# Redesigning a minibinder against RuvC

On the Holliday junction nuclease RuvC, the binder covered a surface of glycine-containing loops and neighboring helices, where exposed backbone lay among lysines and a few nonpolar side chains.

Target sequence: MSSILGIDPGCSGALVMITARGTYIDHMDMPTIKVGTKSRVNGAAISAWLKKFHISHAYLEQVGAMPGQGTASMFTFGHAAGVAEGILQGLNIPYTLVTPQAWKKSAGLIGSDKDAARSRAIQLYPELRALDAKAKGQALADALLIARHGAGVNR

Starting minibinder, 92 residues: QTRKEKFEDYALLMDEVRDVIAEQFYPPDDDEKYDKAMEIYNKYIKKLVSAYENGESDEVLISIIEEFLEELKELGGDSEMLEYFKEMLRSL

Predicted starting complex, target first:
Amino acid sequence: MSSILGIDPGCSGALVMITARGTYIDHMDMPTIKVGTKSRVNGAAISAWLKKFHISHAYLEQVGAMPGQGTASMFTFGHAAGVAEGILQGLNIPYTLVTPQAWKKSAGLIGSDKDAARSRAIQLYPELRALDAKAKGQALADALLIARHGAGVNR
Amino acid sequence: QTRKEKFEDYALLMDEVRDVIAEQFYPPDDDEKYDKAMEIYNKYIKKLVSAYENGESDEVLISIIEEFLEELKELGGDSEMLEYFKEMLRSL
């Protein structure tokens, strides 16, 4: 059985596996590792987890027009997305970058508050109690909606 | 570019700022800055939507976003990052 992967990048993000029909399979809060005083995404943990699945396609949120070099915060966010993309390439997982506009528009969420994606995901996956967490539940919801956009089931 | 498309660009810019600031303040621990940043986002996205729905000008929408960026700066958001987004706002 093939899985569709959705990725909300960043240390505050998440990875989720769904079926082509949108059924939840599993997820991982973005694993992190300390590098000096900063947290970075843990690429080894991501790679190990992805190898457990037969992934037909991945959908990775495209971060905005960055990273100029002006700020450490923007570099860190771009680096996290780059780690995820590099692992997909190294594991030969087919993938598409998804703009926030595309998946938020298909989910009807442009201009919505921060809880709208989580509320939507709870309606779709009422048994998925990980969605109840504040920041982690929001990241999981975003990753779910990214994957559902890729699967064509955000209607 | 339609008025709706311009509004969507503004809302998406605010979402991008939210995502970058969330990464700066993650995890949401001791000093509550992560939670406060998300509250600031919710306050201003509601103001933006209301102003758009009431037919307010682009200038009003821009001023709402500039206040959003300023409140994030006062909370301790990265000044270089917030200035970058202020410049992007002017280019929309």
């Amino acid at each position: 059985m093939s899985s569709i992967l959705g990725i909300d990048p960043g240390c505050s993000g998440a990875l989720v596996m769904i079926t082509a029909r949108g059924t939840y399979i599993d997820h991982m809060d973005m694993p992190t590792i300390k590098v000096g005083t900063k947290s970075r995404v843990n690429g080894a943990a991501i790679s190990a987890w992805l190898k457990k699945f037969h992934i037909s396609h991945a959908y990775l949120e495209q971060v905005g027009a960055m990273p100029g070099q002006g700020t450490a915060s923007m570099f860190t966010f771009g680096h996290a997305a780059g780690v995820a993309e590099g692992i997909l390439q190294g594991l030969n997982i087919p993938y598409t970058l998804v703009t926030p506009q595309a998946w938020k528009k298909s989910a009807g969420l442009i201009g919505s508050d921060k809880d709208a994606a989580r509320s939507r995901a709870i309606q779709l996956y009422p048994e998925l109690r990980a969605l109840d967490a504040k920041a982690k539940g929001q990241a999981l919801a975003d990753a779910l909606l990214i994957a559902r956009h890729g699967a064509g089931v955000n209607r | 570019q339609t008025r709706k498309e311009k509004f969507e660009d503004y809302a998406l810019l605010m979402d991008e700022v939210r995502d970058v600031i969330a990464e700066q303040f993650y995890p949401p621990d001791d000093d509550e800055k992560y939670d406060k940043a998300m509250e600031i986002y919710n306050k201003y996205i509601k103001k933006l939507v209301s102003a758009y729905e009431n037919g307010e000008s682009d200038e009003v929408l821009i001023s709402i976003i500039e206040e959003f960026l300023e409140e994030l700066k006062e909370l301790g958001g990265d000044s270089e990052m917030l200035e970058y987004f202020k410049e992007m706002l002017r280019s929309l």

All structures and outcomes here were computed predictions, and no affinity was measured. Each mutant was made from, and compared with, the best design so far, called the current lead.

## E23R and Y34E

Glu23, in binder helix 1, hydrogen-bonded to target Ser12 and the Cys11–Ser12 backbone, and lay against target Gly10 and Phe77. Tyr34, in binder helix 2, touched target Ala135.

The pair was computed to be strongly unfavorable, and the starting design remained the current lead. The mutant could not be placed reliably. Arginine probably could not replace a carboxylate as a hydrogen-bond acceptor, although losing the ring at position 34 may also have mattered.

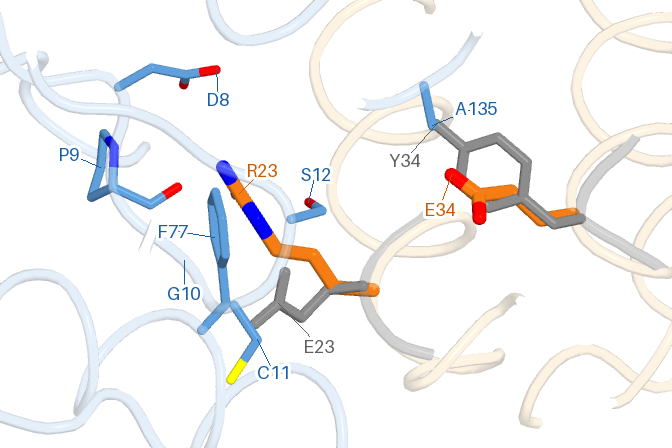
E23R and Y34E are overlaid on the earlier pose, with old side chains gray, new ones orange, and target residues, including Cys11, Ser12 and Ala135, blue. Only one of the repeated predictions is pictured each time, with dashes for its possible hydrogen bonds; the description keeps to bonds found in a majority of the models.

## E16Q and E23F

Both changes removed a charge from binder helix 1, where Glu16 touched target Gly64 and Glu23 held the target's Cys11–Ser12 loop.

This mutant was computed to be unfavorable and was dropped. No dependable complex emerged. Phenylalanine, like arginine, lacks glutamate's acceptor oxygens, a plausible cause that could not be separated from the effect of E16Q.

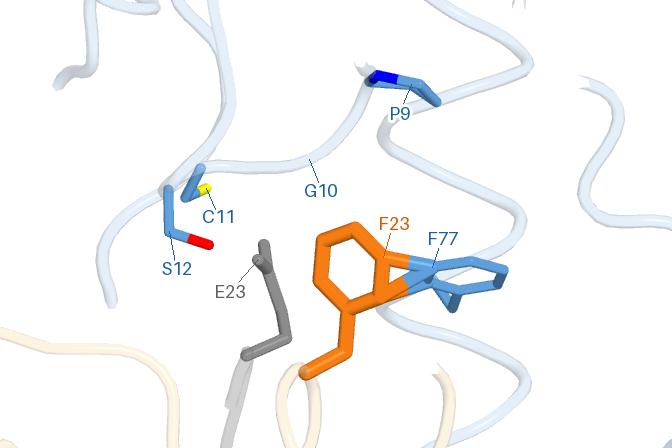
E23F is shown beside target Cys11, Ser12 and Phe77.

## Y41L and E80Q

Tyr41, in binder helix 2, hydrogen-bonded to the backbone of target Ser112 and rested against target Asp113 and Lys114. Glu80, in binder helix 4, touched target Thr71.

Computed to be unfavorable, these changes were also discarded. The binding geometry was uncertain, but leucine may have covered the loop less well than a flat ring.

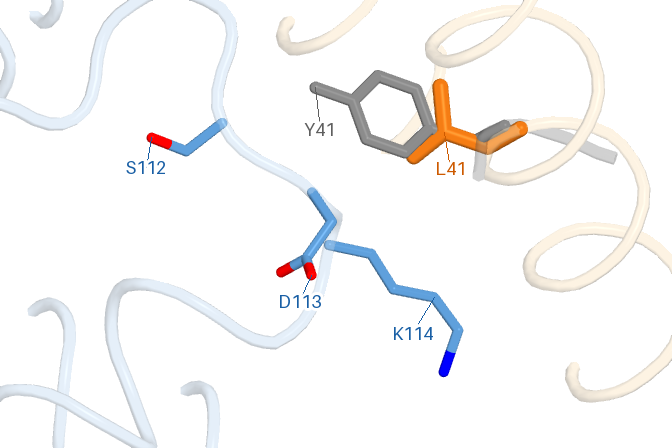
Y41L appears with target Ser112, Asp113 and Lys114.

## R18Y and Y41F

Arg18, in binder helix 1, sat near the similarly charged target Lys104, while binder Tyr41 lay along target Ser112–Lys114.

The combination was computed to be strongly favorable and became the current lead. Binder Tyr18 leaned on target Lys114, which gained salt bridges to binder Asp15 and Asp19. Binder Phe41 kept its packing without the hydrogen bond, and binder Asp78 lost contact with target Ser73. Removing a positive charge probably suited this lysine-rich patch, though neither change was tested alone.

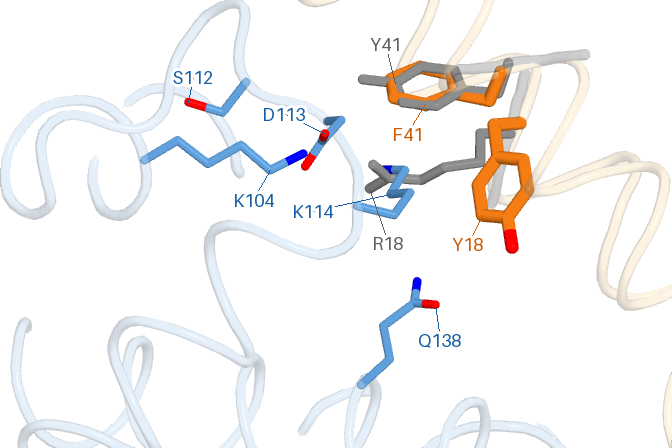
R18Y and Y41F are shown with target Lys104, Asp113 and Lys114.

## N42T and I45V

In binder helix 2, Asn42 touched target Asp113 and hydrogen-bonded to the backbone of target Lys114, while Ile45 covered target Gly111–Asp113.

The result was computed to be unfavorable, so the current lead stood. Binder Thr42 lost the hydrogen bond and only grazed target Asp113, and binder Val45 no longer reached target Ser112. Both side chains were probably too short.

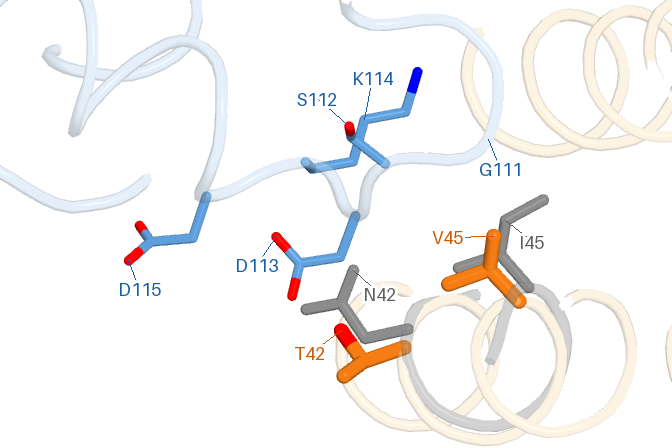
N42T and I45V are drawn beside target Gly111 through Asp115.

## D19P and E23D

Asp19, in binder helix 1, paired with target Lys114 but also lay near the acidic target Glu61. Binder Glu23 engaged target Cys11 and Ser12.

These changes were computed to be unfavorable and were not kept. Binder Asp23 still bonded to the backbone of target Cys11 but missed Ser12, and both salt bridges to target Lys114 disappeared. Aspartate's shorter reach, the lost charge at position 19 and proline's tendency to disrupt helices could all have contributed.

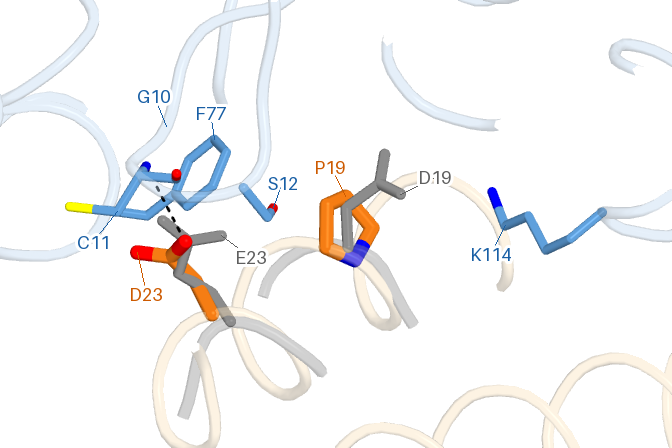
D19P and E23D appear with target Cys11, Ser12, Phe77 and Lys114.

## E16Y and F41W

Binder Glu16 touched target Gly64, and binder Phe41 rested on target Asp113 and Lys114.

Enlarging both was computed to be strongly unfavorable, leaving the current lead in place. Binder Tyr16 met target Met66, and binder Trp41 bonded to the backbone of target Ser112. However, binder Glu23 and Ile45 lost contact with target Phe77 and Asp113, respectively, suggesting that the added bulk shifted the fit.

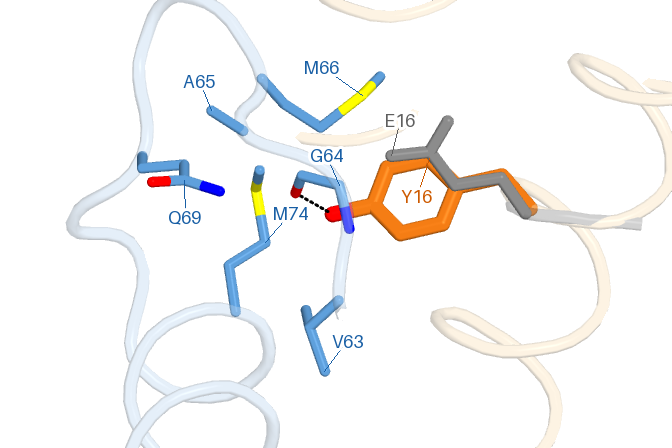
E16Y is shown near target Gly64 and Met66.

## E8Q and A11I

Early in binder helix 1, Glu8 lay against target Ile110, and Ala11 just reached target Ile110 and Gly111.

The mutant was computed to be about neutral and was not adopted. Binder Ile11 packed against both residues, and binder Glu16 and Val20 gained contacts, but Gln8 and Val49 of the binder lost theirs. Gains and losses may have canceled.

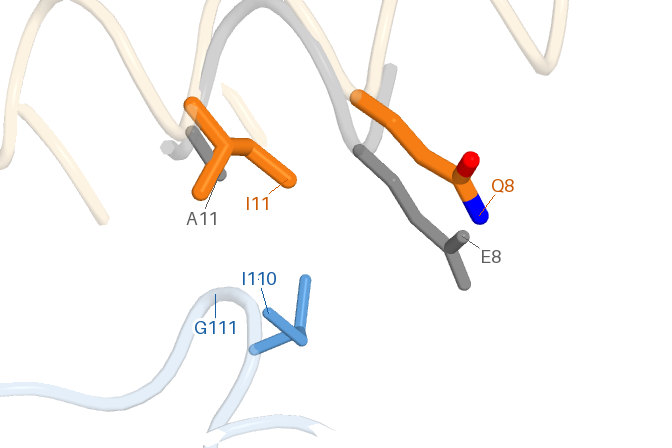
E8Q and A11I are drawn with target Ile110 and Gly111.

## I45Y and Y84H

Binder Ile45 covered target Gly111–Asp113, and Tyr84, in binder helix 4, touched target Pro67.

This pair was set aside after being computed to be strongly unfavorable. Binder Tyr45 bonded to the backbone of target Gly111 and Ser112 but left Asp113, while binder His84 only skimmed target Gln69, Thr71 and Ala72. Lost packing may have outweighed the new hydrogen bonds, though the contacts did not explain so large a decline.

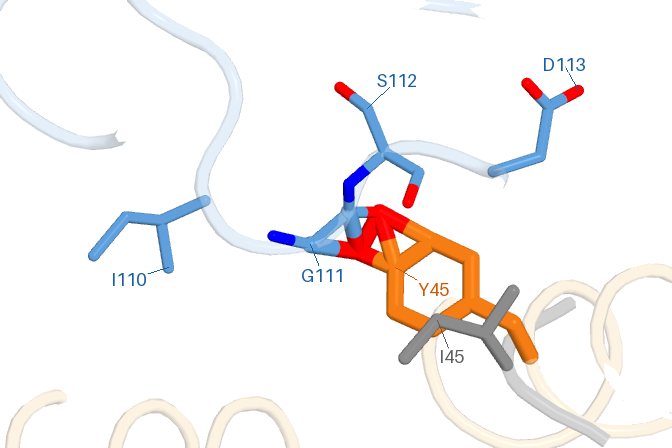
I45Y appears beside target Ile110 through Asp113.

## D9N, L12V and Y34W

In binder helix 1, Asp9 had no consistent partner and Leu12 touched target Gln101. Binder Tyr34 rested on target Ala135.

Together the changes were computed to be favorable, and all three entered the current lead. Binder Val12 retained target Gln101, which binder Asn9 brushed. Binder Trp34 spanned target Lys134 and Ala135, and binder Glu8 gained a salt bridge to target Lys105. The broader ring and new ion pair plausibly helped, but individual contributions were unresolved.

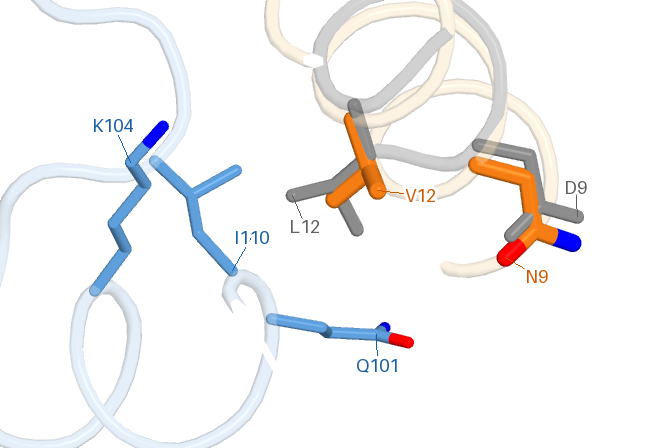
D9N and L12V are shown with target Gln101, Lys104 and Ile110.

## A11L, Y18L and D78H

Binder Ala11 grazed target Ile110 and Gly111, and binder Tyr18 lay on target Lys114. Asp78, in a binder loop, again hydrogen-bonded to target Ser73 in the current lead.

The triple mutant was computed to be strongly unfavorable and was discarded. Its position on RuvC was too uncertain for contacts to reveal which change was responsible.

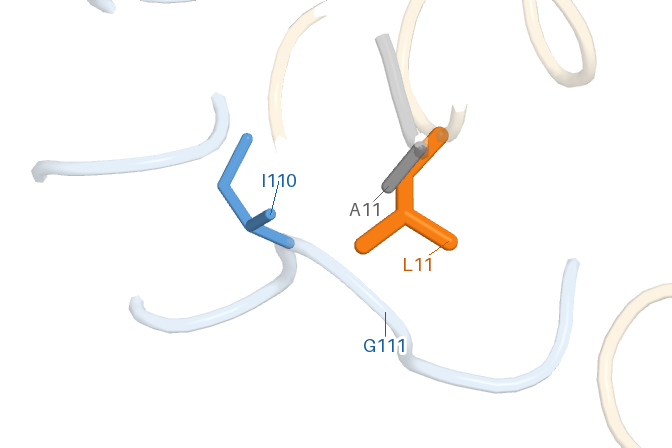
A11L is drawn near target Ile110 and Gly111.

## Q24M and N42I

Gln24, in binder helix 1, made no lasting contact, whereas binder Asn42 touched target Asp113 and bonded to the backbone of target Lys114.

These changes were computed to be strongly unfavorable, and the current lead was retained. No reliable arrangement was found. Isoleucine, like threonine earlier, removed the amide at position 42, suggesting that its hydrogen bond mattered, although Q24M could have contributed.

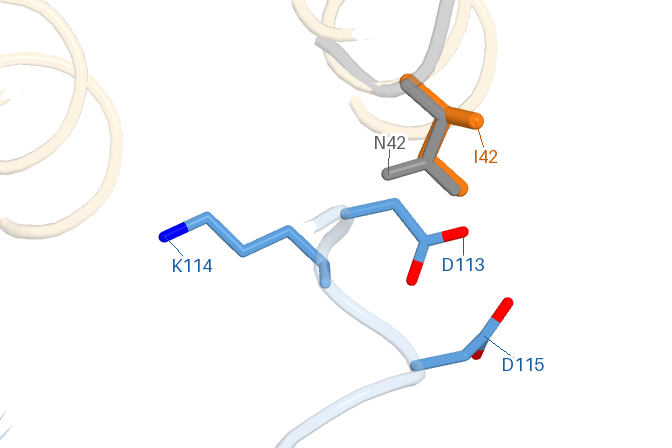
N42I is overlaid on the earlier pose beside target Asp113, Lys114 and Asp115.

## L13F and Y84F

Leu13, in binder helix 1, scarcely reached target Met66. Binder Tyr84 lay against target Pro67 and Gly68, hydrogen-bonding to the proline's backbone.

The two phenylalanines were computed to be favorable and were carried forward. Binder Phe13 met target Gln69, and binder Phe84 settled on target Thr71 and Ala72. Binder Glu16 gained a hydrogen bond to target Ser73, and binder Asp19 no longer approached target Glu61, though binder Glu23 lost some packing. The rings may jointly have seated the helices better.

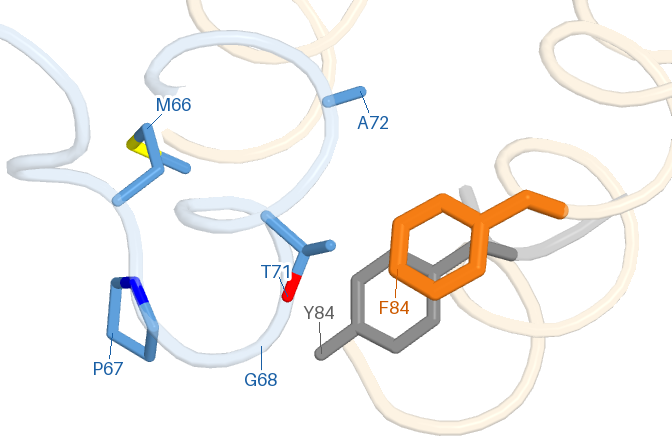
Y84F appears with target Pro67, Gly68, Thr71 and Ala72.

## Y18Q and D35E

Binder Tyr18 rested on target Lys114, and Asp35, in binder helix 2, formed a salt bridge with target Lys134.

The computed outcome was essentially unchanged, so the current lead stayed. Binder Gln18 both touched and hydrogen-bonded to target Lys114, while binder Glu35 lost the salt bridge. These effects may have offset each other, and a ring at position 18 appeared dispensable.

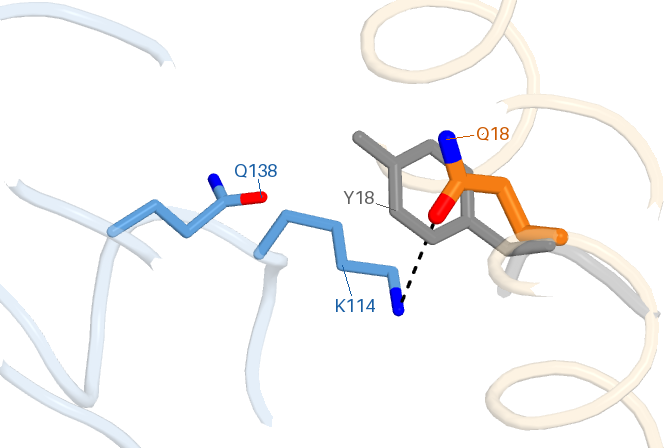
Y18Q is shown beside target Lys114 and Gln138.

## E16Y and Y18W

Binder Glu16 touched target Gln69 and hydrogen-bonded to target Ser73, while binder Tyr18 contacted target Lys114.

The larger side chains were computed to be strongly unfavorable and were not kept. Binder Tyr16 reached target Met66 and Met74, and binder Trp18 bonded to target Gln138. Yet the bond to target Ser73 vanished, binder Val12 and Phe13 lost packing, and binder Asp19 lost its salt bridge. Both mutants containing Tyr16 fared much worse, hinting at crowding there.

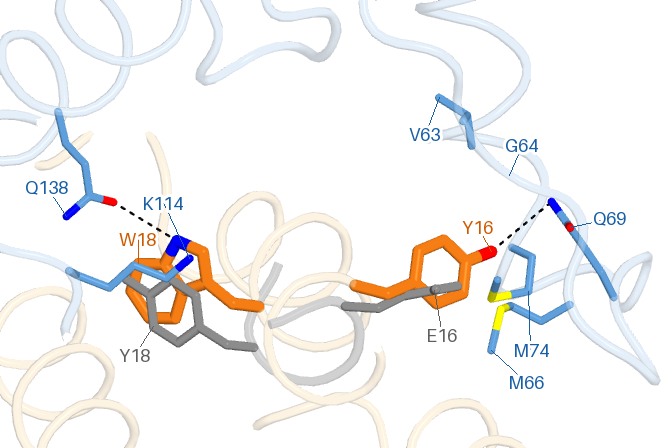
E16Y and Y18W are drawn with target Met66, Met74, Lys114 and Gln138.

## The resulting design

The best design carried D9N, L12V, L13F, R18Y, Y34W, Y41F and Y84F. It was computed to be far more favorable than the start, with a confidently predicted interface.

Final sequence: QTRKEKFENYAVFMDEVYDVIAEQFYPPDDDEKWDKAMEIFNKYIKKLVSAYENGESDEVLISIIEEFLEELKELGGDSEMLEFFKEMLRSL

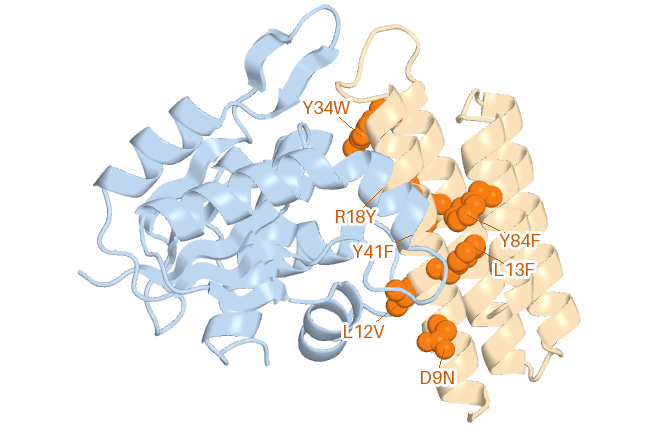
The whole final complex shows the target in pale blue and the binder in pale orange, with changed side chains as orange spheres.

## What RuvC wanted from a binder

Because changes always came in groups, preferences at single positions remained inferences. The predictions favored polar side chains able to reach exposed backbone: binder Glu23 at target Cys11 and Ser12, and binder Asn42 at target Lys114. Around target Lys104 and Lys114, they favored acidic binder residues at 15 and 19, with an uncharged tyrosine or glutamine at 18.

For packing, they favored binder Phe41 and Ile45 along target Gly111–Lys114, binder Trp34 over target Lys134 and Ala135, and binder Phe13 and Phe84 near target Gln69–Ala72. They argued against replacing binder Glu23 or Asn42, putting proline at 19 or tyrosine at 16, and making Phe41 or Ile45 smaller or larger. A new hydrogen bond did not rescue mutants in which a bulkier side chain came with the loss of existing contacts.